# Mutating a minibinder against an LTXXQ motif family protein

The target is an LTXXQ motif family protein from Puia, possibly a single domain of it.

Target sequence: MKRSLGFIMFVLGLNLIVHAQAPDTTGQPQKKPSPAKQAAHQLQILQQQLNLSEDQVQQLQVILINRDVALDSIRNNPSSDARTDNRSRRDINRDADQKINALLTDQQKPLYQQWKQQQREKAQEKAMEKRLQATQPQPGS

Starting binder sequence: SLEDMSADELEKLIDEKIKSGFFLDEDKMEKFIDEFDKALDKMKKKGDKDYEKMLDEYNDLNKMYEASYYGFN

In silico complex, binder last:
Amino acid sequence: MKRSLGFIMFVLGLNLIVHAQAPDTTGQPQKKPSPAKQAAHQLQILQQQLNLSEDQVQQLQVILINRDVALDSIRNNPSSDARTDNRSRRDINRDADQKINALLTDQQKPLYQQWKQQQREKAQEKAMEKRLQATQPQPGS
Amino acid sequence: SLEDMSADELEKLIDEKIKSGFFLDEDKMEKFIDEFDKALDKMKKKGDKDYEKMLDEYNDLNKMYEASYYGFN
Repeated sequence: MKRSLGFIMFVLGLNLIVHAQAPDTTGQPQKKPSPAKQAAHQLQILQQQLNLSEDQVQQLQVILINRDVALDSIRNNPSSDARTDNRSRRDINRDADQKINALLTDQQKPLYQQWKQQQREKAQEKAMEKRLQATQPQPGS
Repeated sequence: SLEDMSADELEKLIDEKIKSGFFLDEDKMEKFIDEFDKALDKMKKKGDKDYEKMLDEYNDLNKMYEASYYGFN
């Protein structure tokens, strides 16, 4: 009876994430979730929106973690020139987007584009709110 | 071109493009950001006093562009 060996391998595989010892962090308080937590949250959203297979979920998880780790590195160690950081972030996001598109089927790609369009719409709404607040007088004016 | 616009003209142009939905097109937004970057080079070389203000606008525009990838912005 060898069915328990397969079960043990699954459980041990899940514990590999815990085996990754945290590198020495700066000890600075973190206001934002870790890159892995951010990636996991977005993965859950996209899994539902795109109806991803288990294989696609595993591939997407790697793409999102790598992207978010690279972006977090820029946030924690900004260059002296913000324009350099903006170009780097655009390159990181473009590379991840290309990899995401490469793993999607022809039927999933329009759903991904619709989701991205919704995010752009939300971002424009926030930008307009911010710009309206900037034109309003401050209290006491 | 954008590299010849004043900081005030660029700010108004950005407002118009946000209101019209121009930046919903990813390729058009990327092209505009690249042109804006060139304009910032010109402003920096001239010692334009509005450079830091327009750099803030550029940063905000890049944050708006990045929102399509995250879902949390």

All structures and binding outcomes here are computational predictions, and none has been measured.

## Step 1: Met64His

Met64, in the binder's third helix, rests against target Ala123 and Gln124. With histidine here, predicted binding is reduced, and the starting design remains the current lead. His64 keeps only the Ala123 contact, which suggests that a polar ring fits this patch less well than a flexible nonpolar chain.

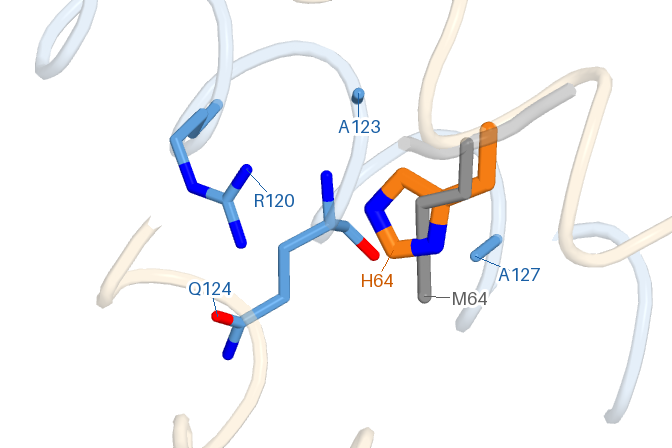
Met64His near target Arg120, Ala123, Gln124 and Ala127, with the old side chain gray, the new one orange and target residues blue. Only one of the repeated predictions is pictured each time, with dashes for its possible hydrogen bonds; the text counts only contacts that most of the models share.

## Step 2: Tyr51Trp

Binder Tyr51, in helix 3, only grazes target Arg83. Tryptophan leaves predicted binding essentially unchanged and is not kept. It finds no consistent partner on the target, so this position probably contributes little.

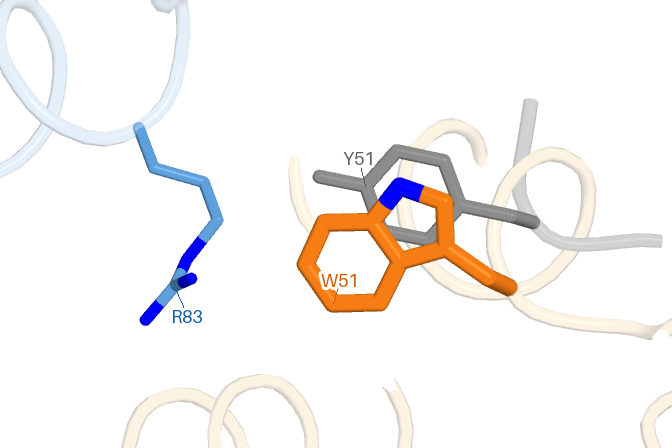
Tyr51Trp beside target Arg83.

## Step 3: Glu30Lys

Glu30, in binder helix 2, forms a salt bridge with target Arg94. Predicted affinity falls when its charge is reversed. Lys30 puts a positive charge near that arginine, and trading attraction for repulsion is the likely cause.

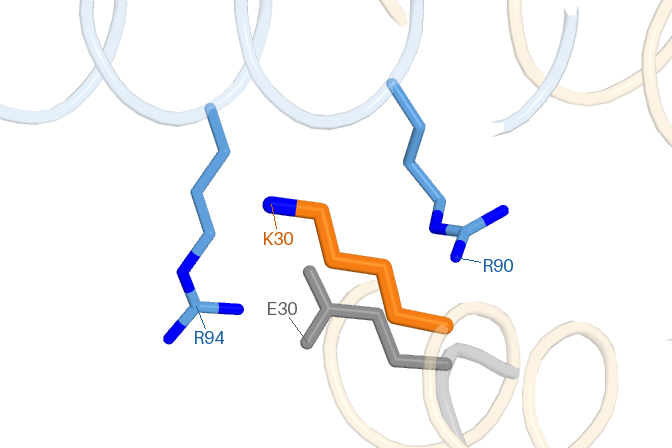
Glu30Lys with target Arg90 and Arg94.

## Step 4: Met64Lys

Lysine replaces the binder methionine that lies against target Ala123 and Gln124. The design ranks worse. Lys64 shifts to target Ala127 and approaches the positive charge of target Arg131, so both lost packing and repulsion may contribute.

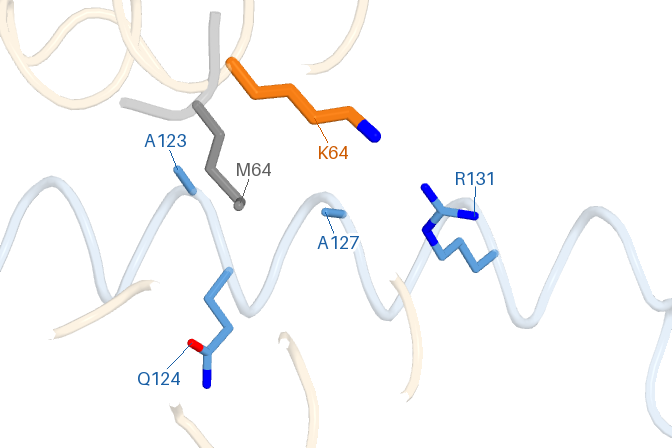
Met64Lys among target Ala123, Gln124, Ala127 and Arg131.

## Step 5: Ile14Leu/Tyr70Phe

Binder Ile14, in helix 1, brushes target Arg131, while Tyr70, in helix 3, packs against target Arg67 and Leu71. The modelled interface deteriorates with this pair. Leu14 stays marginal, but Phe70 moves to target Asn93 and Asp97. Losing the hydroxyl may reposition the ring, although neither mutation is tested alone.

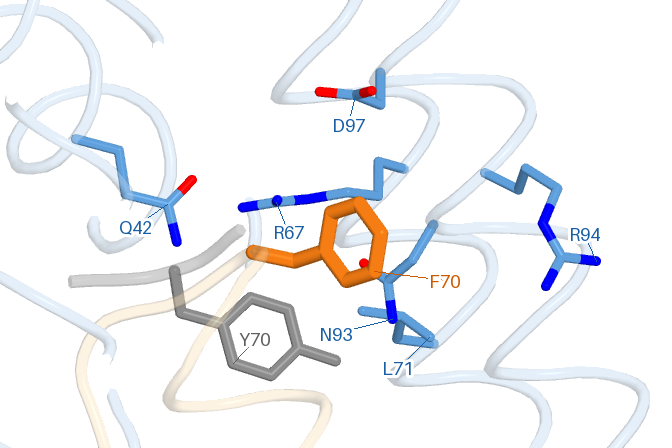
Tyr70Phe with target Arg67, Leu71, Asn93 and Asp97.

## Step 6: Ile18Phe/Asn59Met

Ile18, in binder helix 1, touches target Met128, and Asn59, in helix 3, hydrogen-bonds to target Asn86. Predicted binding is improved, and the double mutant becomes the current lead.

Phe18 spreads across target Gln124, Ala127, Met128 and Arg131, adding a backbone hydrogen bond with Gln124. Met59 exchanges the hydrogen bond at its position for packing against target Ala82 and Asn86. Both larger nonpolar side chains plausibly bury more surface, but their shares of the gain cannot be separated.

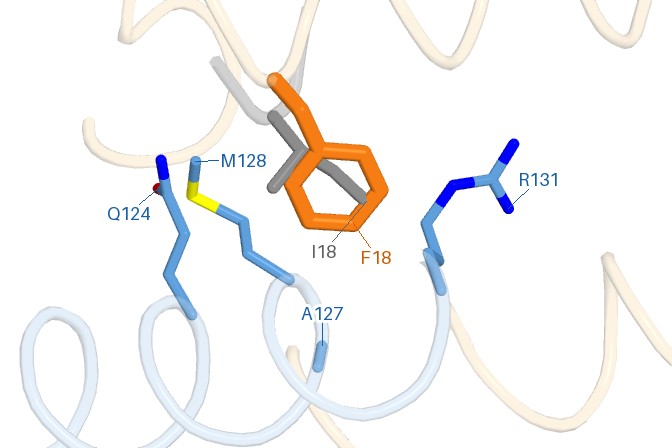
Ile18Phe against target Gln124, Ala127, Met128 and Arg131.

## Step 7: Glu26Asp/Ser68Val

Target Lys116 and Arg120 form salt bridges with Glu26 of binder helix 2 and also touch Ser68 of helix 3. After both substitutions, predicted binding is weaker. Val68 keeps the serine's partners, whereas Asp26 pairs only with Arg120. The shorter acid may be unable to reach Lys116, and valine's low helix propensity could add to the cost.

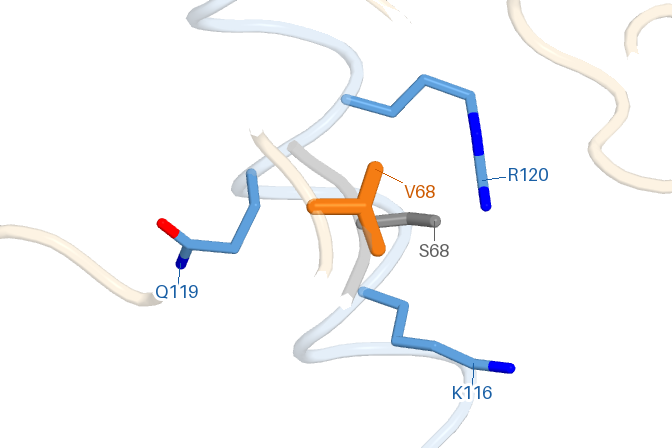
Ser68Val near target Lys116, Gln119 and Arg120.

## Step 8: Glu66Asn/Tyr69Val

In binder helix 3, Glu66 makes a salt bridge with target Arg89. Tyr69 lies against target Asn93 and Asp97 and has backbone hydrogen bonds with target Gln42 and Arg67. The double mutant ranks worse than the current lead. Both new residues make only glancing contact, so the missing charge, the missing ring or both probably account for the decline.

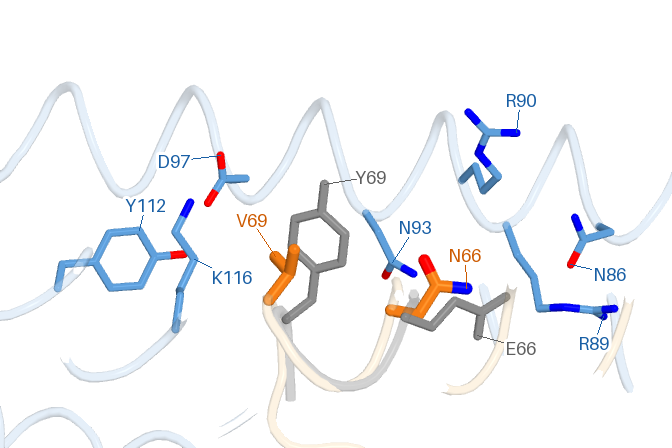
Glu66Asn/Tyr69Val with target Arg89, Arg90, Asn93, Asp97 and Lys116.

## Step 9: Met29Phe/Tyr65Glu

Binder Met29, in helix 2, has no lasting target contact, and Tyr65, in helix 3, leans on target Arg90. Predicted affinity rises, and both mutations are carried forward.

Glu65 forms a salt bridge with target Arg120, which Phe29 just brushes. In a binder loop, Phe23 gains backbone hydrogen bonds with target Arg120 and Gln124. An acid seems well suited to these arginine-rich surroundings, though Phe29 might also help by settling the loop.

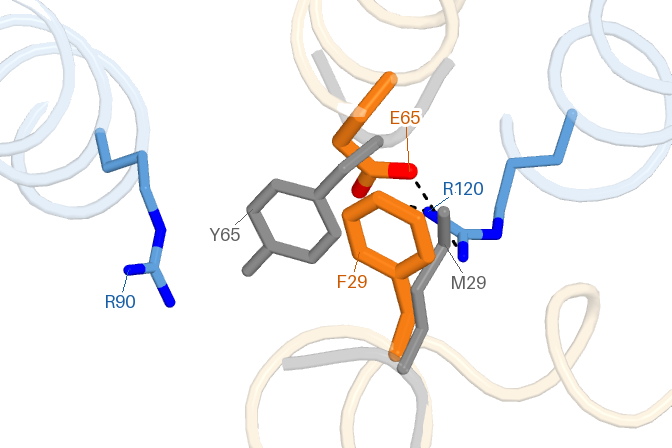
Met29Phe/Tyr65Glu with target Arg90 and Arg120.

## Step 10: Met64Glu/Tyr69Phe

In the current lead, Met64 covers target Ala123, Gln124 and Ala127, while Tyr69 contacts target Gln42 and Asn93. Changing both reduces predicted binding. Glu64 retains only Ala127, and Phe69 packs against target Asn93 and Asp97 without the backbone hydrogen bond to Gln42. Poorer packing by a polar residue at 64 would fit the earlier steps, but Phe69 may share responsibility.

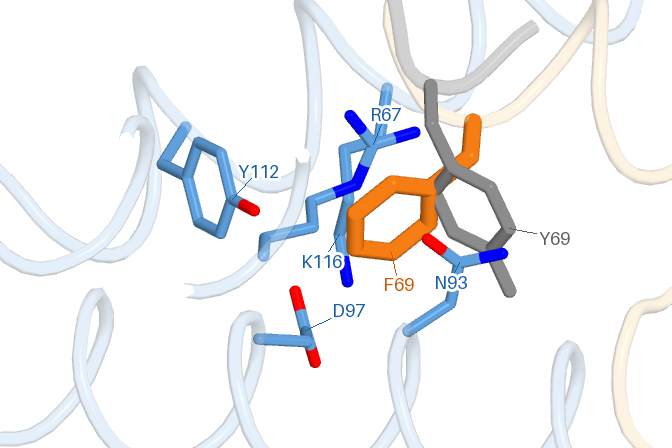
Tyr69Phe near target Arg67, Asn93, Asp97, Tyr112 and Lys116.

## Step 11: Tyr58Phe/Phe72Trp

Tyr58, in binder helix 3, packs against target Arg83 and Asn86 and hydrogen-bonds to the latter. Phe72, in the binder's terminal loop, skims target His41. The pair ranks about the same and is not adopted. Phe58 keeps the packing without the hydrogen bond, and Trp72 settles against His41. Either both changes matter little or they offset each other.

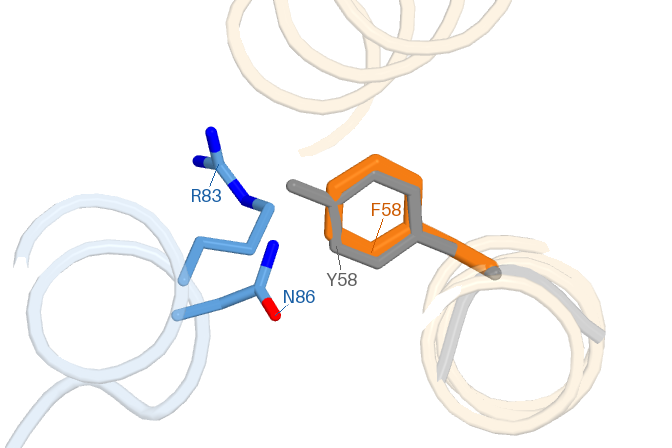
Tyr58Phe beside target Arg83 and Asn86.

## Step 12: Met64Leu

Leucine takes the place of binder Met64, which touches target Ala123, Gln124 and Ala127. The modelled interface improves, and this design becomes the current lead.

Leu64 gives up Ala127 but holds both Ala123 and Gln124, as histidine, lysine and glutamate do not. Nearby, binder Glu65 gains a salt bridge with target Arg90, and binder Ala67 meets target Gln119. A compact nonpolar side chain may let helix 3 sit more snugly.

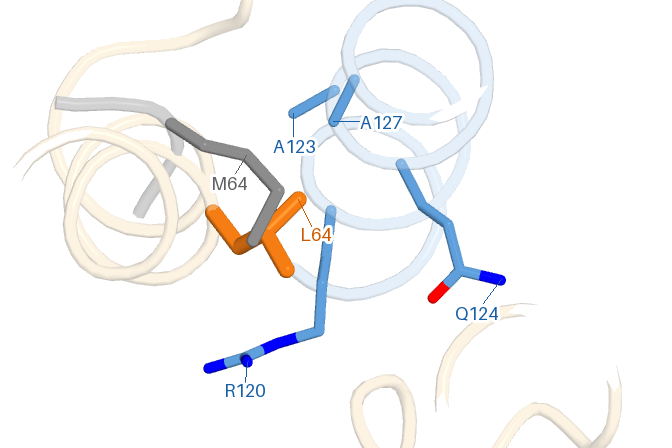
Met64Leu among target Arg120, Ala123, Gln124 and Ala127.

## Step 13: Tyr69Phe/Phe72Asn

Binder Tyr69 contacts target Gln42, Arg67, Asn93 and Asp97. Phe72 now lies across target Lys122, Ala123 and Lys126, with a backbone hydrogen bond to target Gln119. Predicted binding is weaker with the two replaced. Phe69 preserves the tyrosine's contacts, while Asn72 hardly reaches the target. That points to lost ring packing at 72, without ruling out a cost at 69.

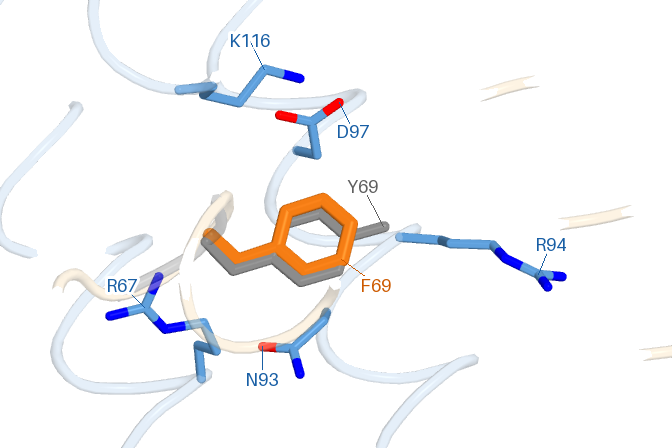
Tyr69Phe with target Arg67, Asn93, Arg94, Asp97 and Lys116.

## Step 14: Asp15Glu/Lys44Glu

Asp15, in binder helix 1, forms a salt bridge with target Arg131, and Lys44, in helix 2, lightly touches target Asp81 and Arg83. Predicted affinity falls. Glu15 keeps its bridge and Glu44 adds one to Arg83, so the direct contacts do not explain the result. Farther away, binder Ala67 and Tyr70 lose contact with target Gln119 and Asn93, respectively.

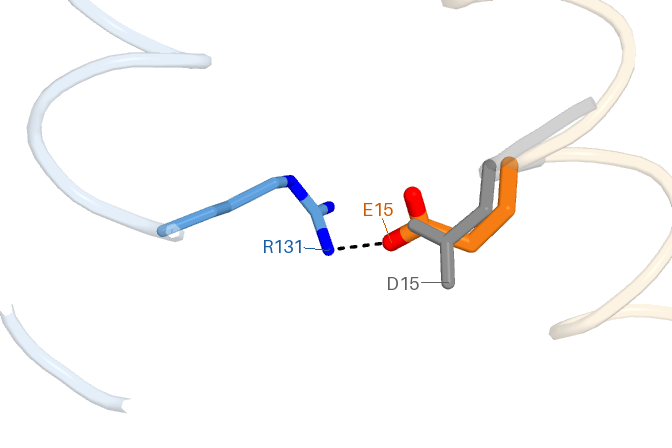
Asp15Glu beside target Arg131.

## Step 15: Glu30His/Glu65Gln

Target Arg90 is now only grazed by binder Glu30 but forms a salt bridge with binder Glu65. Replacing both acids makes the design rank worse. His30 hydrogen-bonds to Arg90 and packs against target Arg94, while Gln65 retains just a faint contact with target Arg120. Neutral contacts apparently do not compensate for lost negative charge on this basic surface.

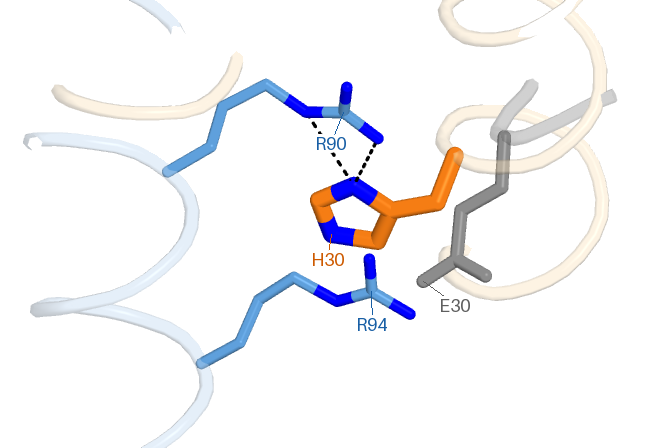
Glu30His with target Arg90 and Arg94.

## Step 16: Met59Val

Binder Met59 extends from helix 3 to target Ala82 and Asn86. With valine, predicted binding is sharply reduced. Val59 scarcely reaches Ala82 and loses Asn86, and binder Ala67 and Tyr70 also lose some packing. This single mutation suggests that methionine's length matters, and valine's branching near the backbone may also strain the helix.

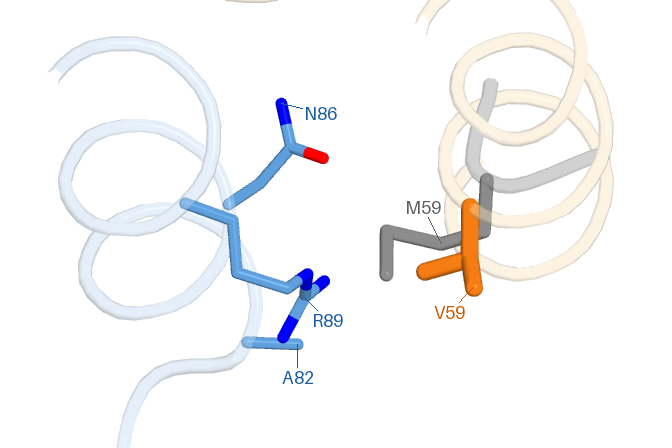
Met59Val near target Ala82, Asn86 and Arg89.

## Step 17: Asp15Glu/Glu66Tyr

Binder Asp15 and Glu66 form salt bridges with target Arg131 and Arg89, respectively. The modelled interface deteriorates when both change. Glu15 keeps its bridge, while Tyr66 replaces an ion pair with hydrogen bonds to target Asn86 and Arg89. The lost charge is a plausible cause, but Asp15Glu also accompanies the decline in step 14 and may carry its own cost.

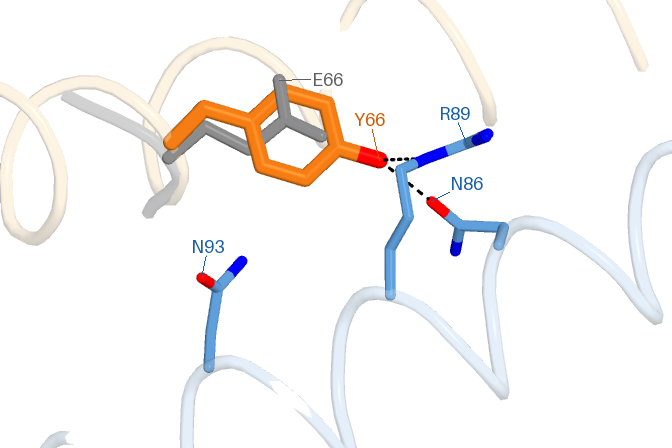
Glu66Tyr with target Asn86, Arg89 and Asn93.

## Step 18: Phe23His/Tyr69His

Binder loop residue Phe23 has a backbone hydrogen bond with target Arg120, and Tyr69 contacts target Gln42, Arg67, Asn93 and Asp97. With histidine at both positions, the design ranks far worse.

The histidines keep these contacts, yet binder Phe18 loses its packing against target Ala127, Met128 and Arg131. Phe23 may help hold the neighbouring helix 1 in place, although the paired change cannot establish this.

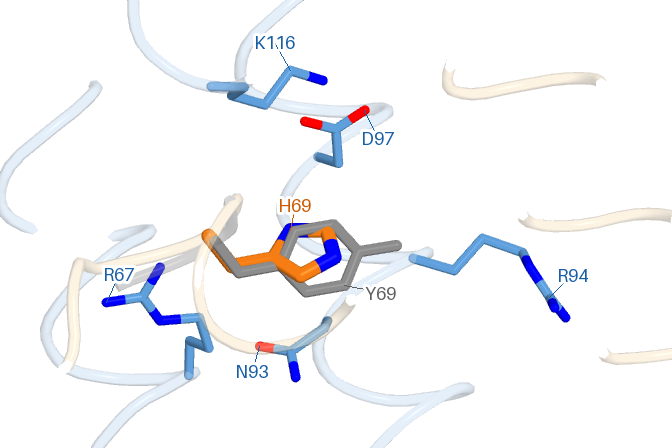
Tyr69His among target Arg67, Asn93, Arg94, Asp97 and Lys116.

## Step 19: Glu11Arg

Glu11, in binder helix 1, makes a backbone hydrogen bond with target Arg131. Predicted binding is about unchanged with arginine, so the current lead stays. Arg11 loses the bond and brings like charges together, a pairing perhaps tolerated because solvent screens it at the edge of the interface.

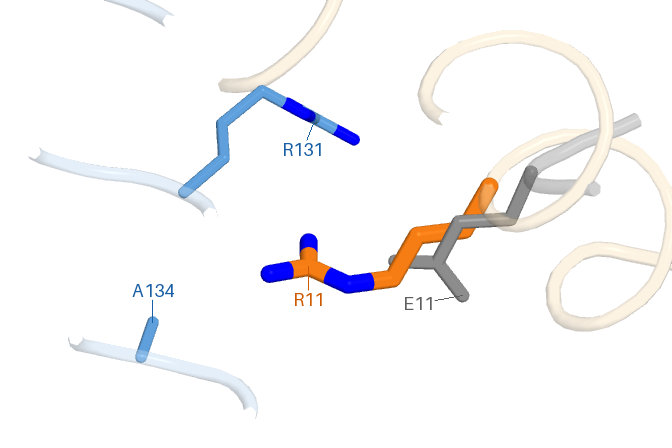
Glu11Arg near target Arg131 and Ala134.

## The resulting design

The best design carries Ile18Phe/Met29Phe/Asn59Met/Met64Leu/Tyr65Glu. It ranks far better than the starting binder, and its interface is predicted with confidence.

Final binder sequence: SLEDMSADELEKLIDEKFKSGFFLDEDKFEKFIDEFDKALDKMKKKGDKDYEKMLDEYMDLNKLEEASYYGFN

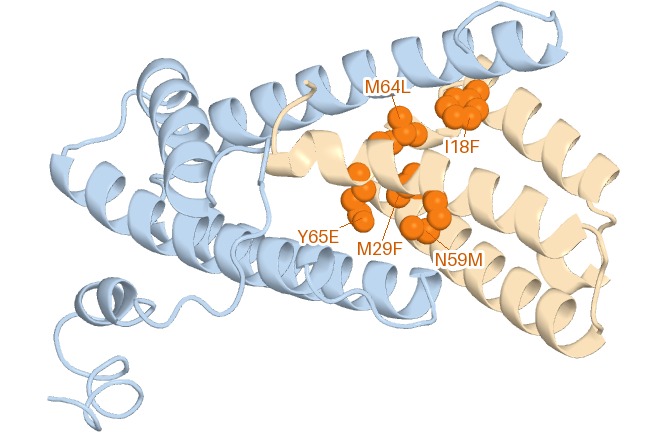
The final complex, with the target pale blue, the binder pale orange and side chains that differ from the start as orange spheres.

## What this target wants from a binder

The predictions favor nonpolar side chains sized to fit the target's helices. The clearest cases are binder Met59, long enough to reach target Ala82 and Asn86, and binder Leu64 against target Ala123 and Gln124. Paired mutations also support aromatic binder residues: Phe18 along target Gln124 to Arg131, Tyr69 and Tyr70 around target Arg67 and Asn93, and Phe72 against target Lys122, Ala123 and Lys126.

Around this packing, the predictions favor acids facing arginines. Binder Asp15 and Glu57 pair with target Arg131, binder Asp37 with target Arg83 and Arg87, binder Asp34 and Glu65 with target Arg90, and binder Glu66 with target Arg89. An extra salt bridge, however, does not guarantee stronger predicted binding.

The models argue against polar or charged residues at binder position 64, valine at 59 and lysine at 30. Combinations that remove the acid at 65 or 66 also rank worse, and histidines at both 23 and 69 are especially costly. Positions 11 and 51 tolerate the substitutions tried, with no predicted gain.